How do you grip a patch of strands and loops where greasy side chains sit among charges and backbone groups that would otherwise bond to water? That is the problem posed by our target, a DUF3006 domain-containing protein from the Bacteroidota/Chlorobiota group.

Here is the target sequence: MRLTDMEIGETYVATRSFHDDNGTLVLVGDHFTLEKIAPSGGTFAMAFEEETLYLDEERQSEIVEHVDRFLRLA

We start from this helical, 75-residue minibinder: SLREEALRILEEVFSIHVEGGFTRDQAREVLGVILSRVLSNIDKYDSEAAIVAAIENLKEQVRVKVEAQRERARQ

All structures and binding effects here are computed, and none has been tested experimentally.

## Glutamate 29 to aspartate

Changing glutamate 29 to aspartate, in the binder's second helix, should make binding much weaker. Glu29 lies against the target's Arg16 and Ser17, forming a salt bridge with the first and a hydrogen bond to the backbone of the second. Aspartate keeps the charge but holds no lasting contact, probably because it is one carbon shorter.

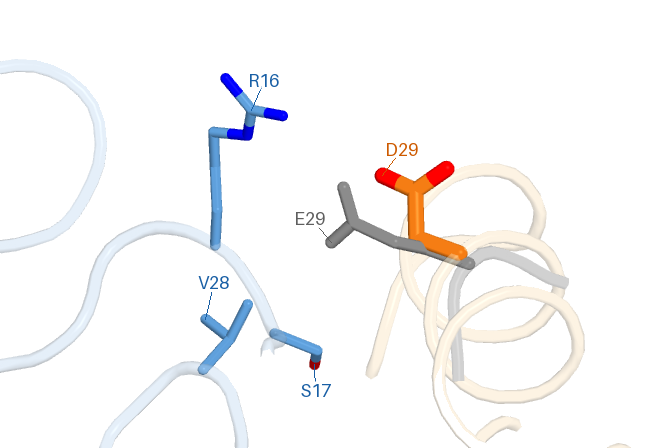
Glutamate 29 (gray) to aspartate (orange), with target Arg16, Ser17 and Val28 in blue. Only one of the repeated predictions is pictured each time, with dashes for its possible hydrogen bonds; some don't hold up in repeat predictions, and the text doesn't count them.

## Lysine 65 to tyrosine

Mutating lysine 65 to tyrosine, in the third helix, is predicted to make the design bind far worse. Lys65 pairs with the target's Asp30 and Glu51, touches Leu27 and hydrogen-bonds to the Leu25 backbone. A bulky, neutral ring cannot replace those salt bridges, and the mutant finds no reliable docking position.

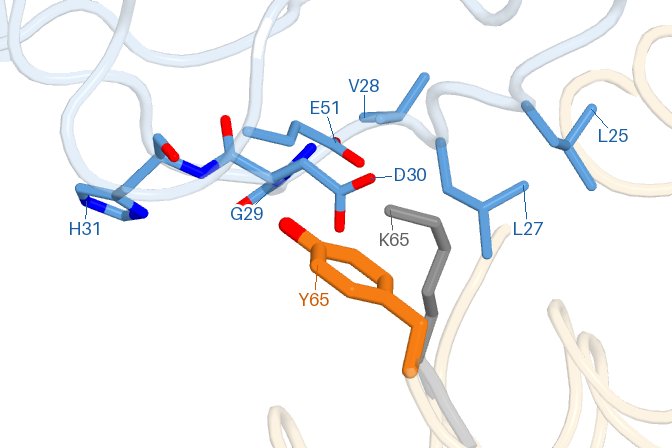
Lysine 65 to tyrosine, overlaid on the earlier pose, near target Leu25, Leu27, Asp30 and Glu51.

## Valine 33 to alanine

With valine 33 changed to alanine, predicted affinity falls sharply against the running best. From the second helix, Val33 nestles against the target's Ser17, Phe18 and His19. Alanine presumably leaves that space underfilled, and the binder's placement becomes uncertain.

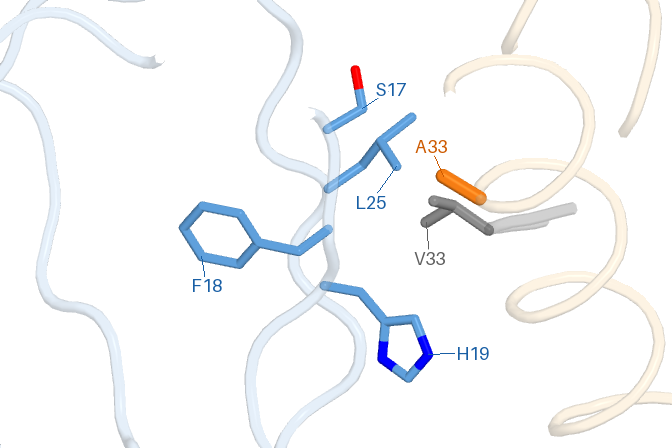
Valine 33 to alanine, with target Ser17, Phe18, His19 and Leu25.

## Glutamate 29 to arginine

Switching glutamate 29 to arginine should weaken binding greatly. The salt-bridge partner of the target's Arg16 becomes another positive charge, which likely repels it, and no convincing complex emerges.

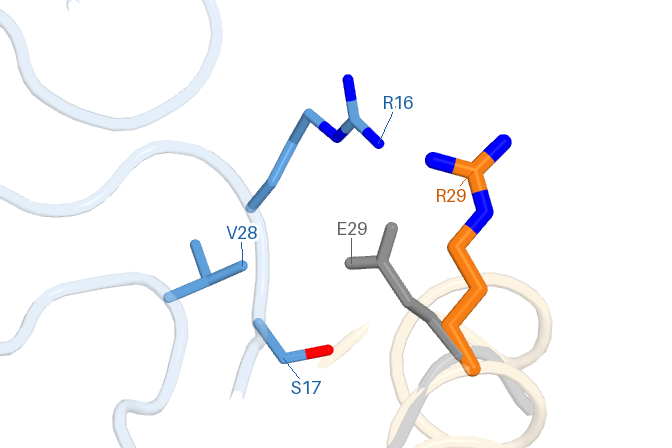
Glutamate 29 to arginine, with target Arg16, Ser17 and Val28.

## Phenylalanine 22 to aspartate

Changing phenylalanine 22 to aspartate gives a much poorer predicted binder. Phe22, in a binder loop, rests on the target's Val28. A small, charged side chain is probably poor cover for that hydrophobic spot, and the mutant cannot be placed with confidence.

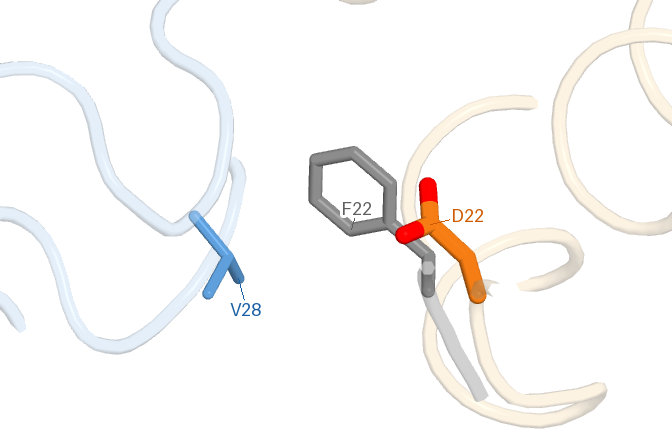
Phenylalanine 22 to aspartate, beside target Val28.

## Serine 36 to glutamine

After we change serine 36 to glutamine, computed affinity stays about level. Either side chain hydrogen-bonds from the second helix to the target's His19, which may explain the tolerance. The binder's Arg37 also gains a bond to the target's Asp21 backbone, without evident benefit. We keep serine.

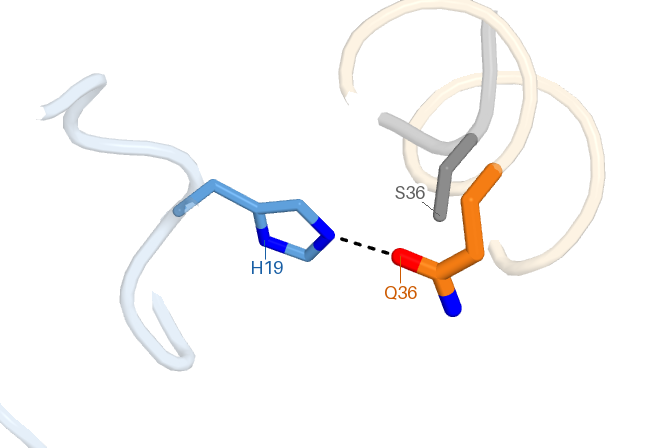
Serine 36 to glutamine, beside target His19.

## Histidine 17 to aspartate

Mutating histidine 17 to aspartate, in the binder's first helix, should make binding far weaker. His17 only grazes the target's Leu27, yet the mutant has no dependable bound arrangement. A charge beside leucine may be costly, but so slight a contact hardly explains the loss.

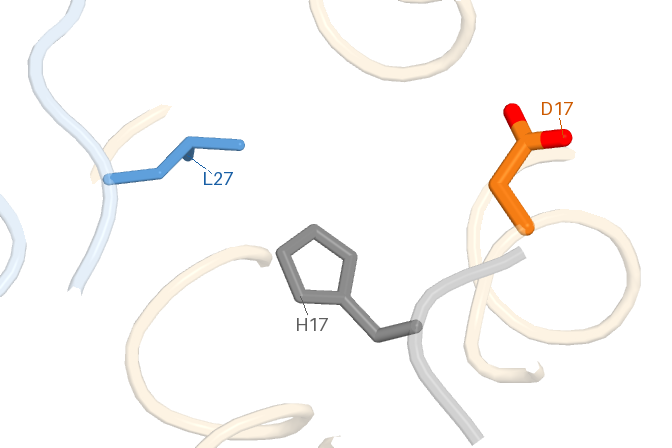
Histidine 17 to aspartate, overlaid on the earlier pose, beside target Leu27.

## Arginine 72 to histidine

With arginine 72 changed to histidine, the design is expected to bind worse. Arg72 stretches from the third helix to lie against the target's His31. Histidine makes no persistent contact, perhaps for lack of reach.

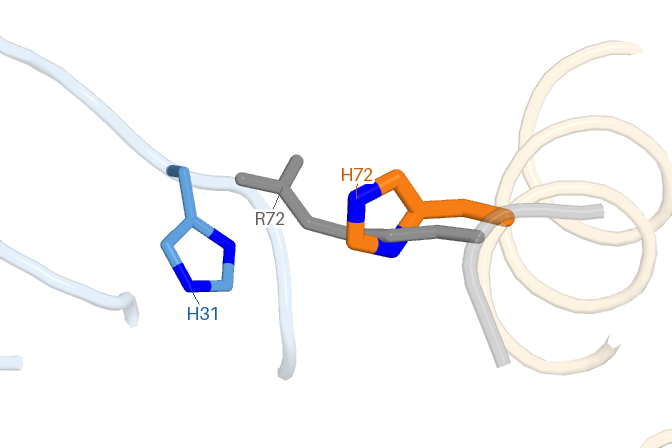
Arginine 72 to histidine, beside target His31.

## Glutamate 56 to glutamine

Predicted affinity increases when we mutate glutamate 56 to glutamine. Neither side chain holds a contact with the target from this third-helix position. Elsewhere, the binder's Arg37 now touches the target's Asn22 and bonds to its Asp21 backbone, while the binder's Gln61 bonds to the target's Leu25 backbone. Removing a negative charge may help indirectly near this acidic surface, though the contacts do not show how. This mutant becomes the running best.

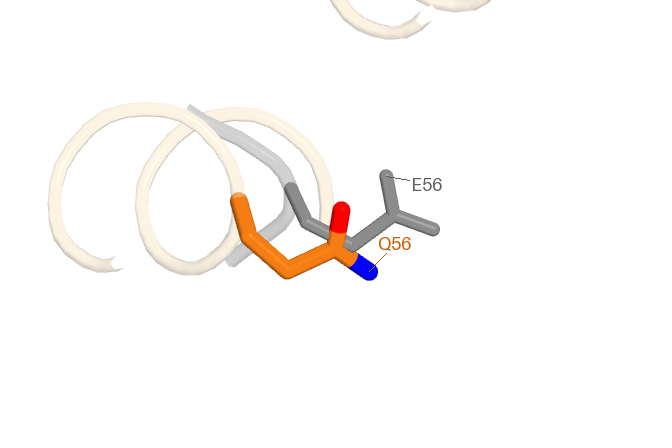
Glutamate 56 to glutamine, with no target residue close enough to draw.

## Arginine 72 to threonine

On the Gln56 background, changing arginine 72 to threonine should weaken binding greatly. Contact with the target's His31 disappears, as do the newly gained contacts of the binder's Arg37 and Gln61. As with histidine, a shorter side chain seems unable to span the gap.

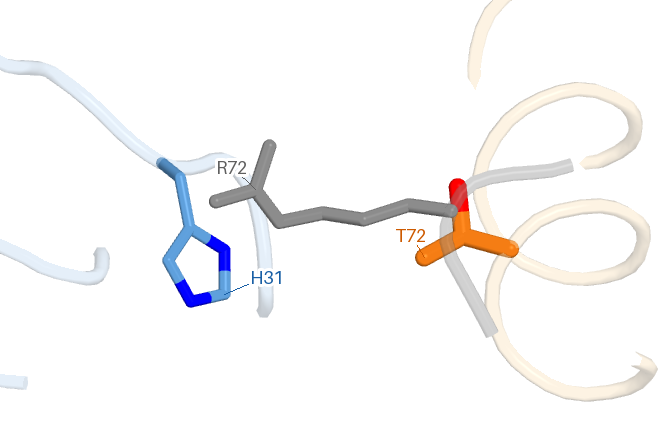
Arginine 72 to threonine, beside target His31.

## Glutamate 29 to arginine, with Gln56

Mutating glutamate 29 to arginine in this background is predicted to make the design bind far worse. This time we see Arg29 close to the target's Arg16, positive beside positive, which supports the idea of repulsion. The binder's Gln61 also lets go of the target's Leu25.

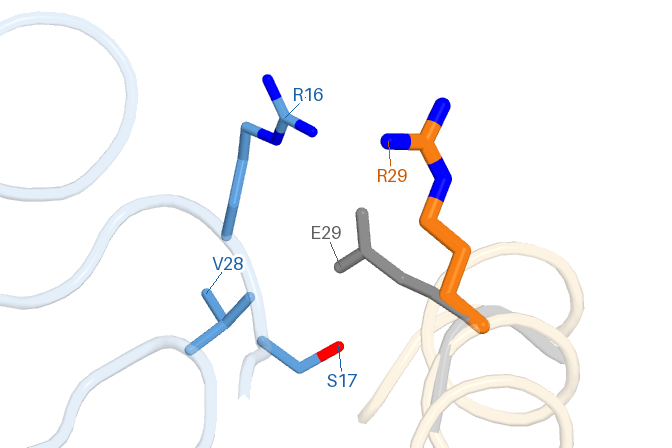
Glutamate 29 to arginine, near target Arg16, Ser17 and Val28.

## Glutamine 69 to leucine

Modelled affinity drops steeply on changing glutamine 69 to leucine. Gln69, in the third helix, touches the target's Gly29 and hydrogen-bonds to Asp30 and the Val28 backbone. Leucine keeps Gly29 and adds Leu27, but its side chain cannot hydrogen-bond, and the binder's Arg37 and Gln61 lose contacts too. Extra grease apparently cannot pay for abandoned polar partners.

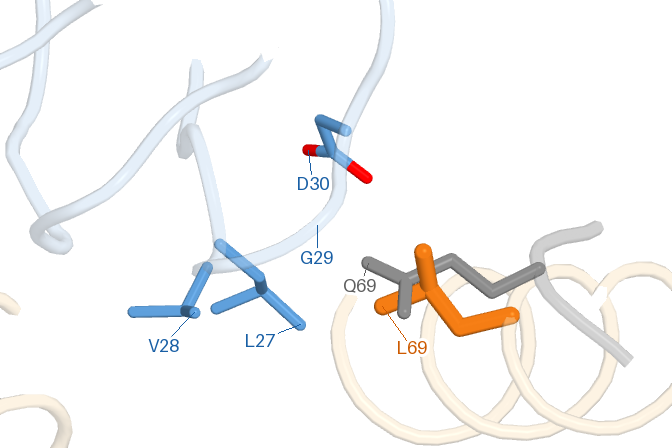
Glutamine 69 to leucine, with target Leu27, Val28, Gly29 and Asp30.

## Lysine 65 to aspartate

Switching lysine 65 to aspartate should make binding much weaker. A short acid replaces the long, positive side chain that crosses the target's Leu25 and Leu27 and pairs with Asp30 and Glu51. No trustworthy complex results. Together with tyrosine, this suggests a need for positive charge here.

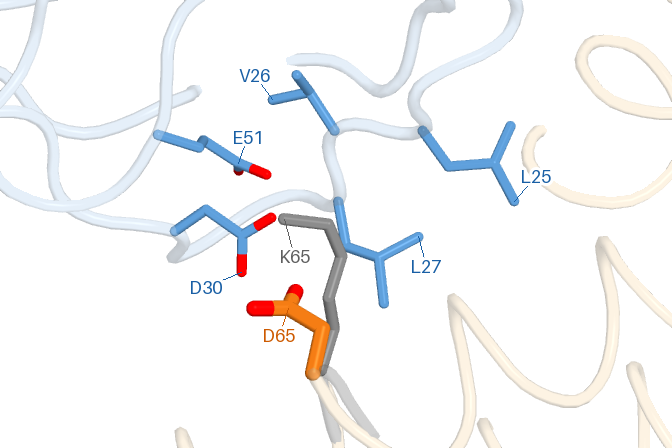
Lysine 65 to aspartate, overlaid on the earlier pose, near target Leu25, Leu27, Asp30 and Glu51.

## Glutamate 29 to glutamine

Changing glutamate 29 to glutamine gives a far worse predicted binder. Gln29 still touches the target's Arg16 and bonds to the Ser17 backbone, even adding a bond to that serine's side chain. But the salt bridge goes, along with some contacts from the binder's Arg37 and Gln61. Aspartate keeps the charge and glutamine the length, so this position appears to need both.

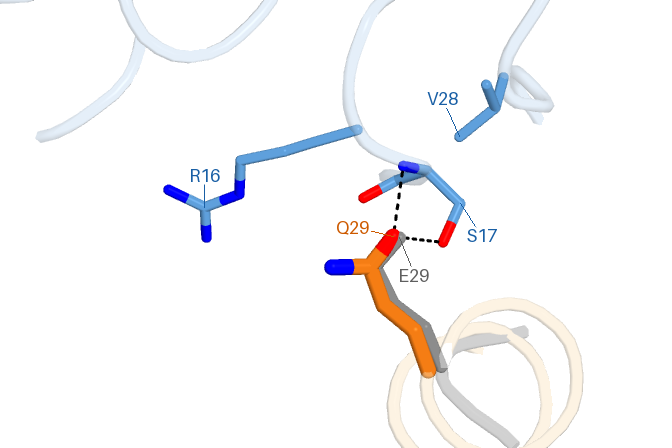
Glutamate 29 to glutamine, with target Arg16, Ser17 and Val28.

## Arginine 37 to tyrosine

With arginine 37 mutated to tyrosine, in the second helix, predicted affinity rises above the running best. Like arginine, tyrosine lies against the target's His19, Asn22 and Gly23 and bonds to the Asn22 backbone. The Asp21 bond is lost, while the binder's Glu29 gains one to the target's Ser17 side chain. A rigid ring may cover this surface while giving up less freedom of movement. We carry Tyr37 forward.

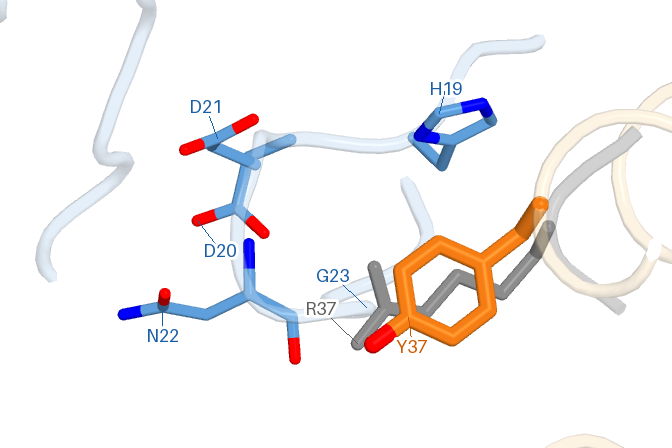
Arginine 37 to tyrosine, with target residues His19 through Gly23.

## Leucine 2 to phenylalanine

Changing leucine 2 to phenylalanine should leave binding about the same. Neither residue steadily engages the target from the start of the first helix, so there is probably little to alter. We keep leucine.

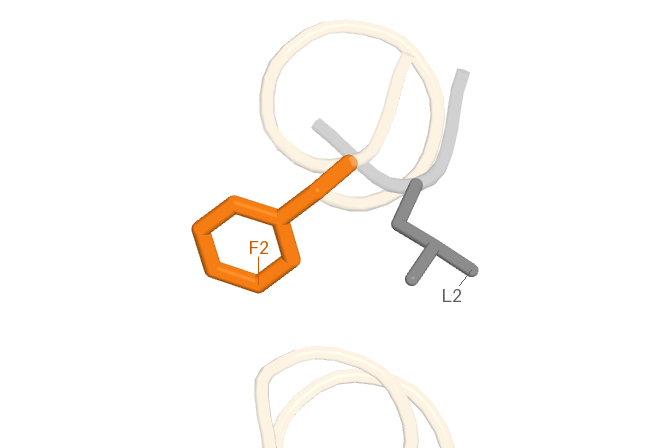
Leucine 2 to phenylalanine, with no target residue close enough to draw.

## What this target asks of a binder

The overall best combines glutamate 56 to glutamine with arginine 37 to tyrosine. It is predicted to bind far better than the start, with a confidently modelled interface.

Here is its sequence: SLREEALRILEEVFSIHVEGGFTRDQAREVLGVILSYVLSNIDKYDSEAAIVAAIQNLKEQVRVKVEAQRERARQ

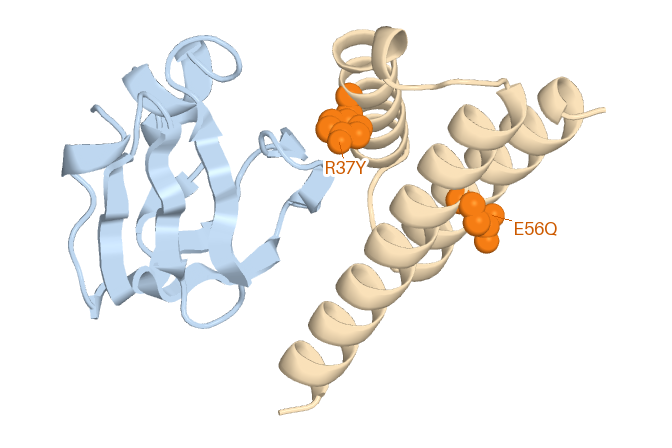
The final complex, with the target pale blue, the binder pale orange, and Tyr37 and Gln56 as orange spheres.

The predictions favor a long, positive Lys65 facing the target's Asp30 and Glu51, a hydrogen-bonding Gln69, and a far-reaching Arg72 against the target's His31. They also favor glutamate at binder position 29, although in the final model it holds the target's Ser17 without a steady salt bridge to Arg16.

For packing, they favor the binder's Phe22 on the target's Val28, its Val33 against target residues 17 to 19, and its Tyr37 ring over the target's His19, Asn22 and Gly23. Away from direct contact, neutral glutamine is preferred to glutamate at binder position 56, while positions 2 and 36 tolerate the mutations tried. What the predictions discourage in the binder is aspartate at 17 or 22, shorter side chains at 29, 33 or 72, lost or reversed charge at 29 or 65, and trading the hydrogen bonds at 69 for hydrophobic contact.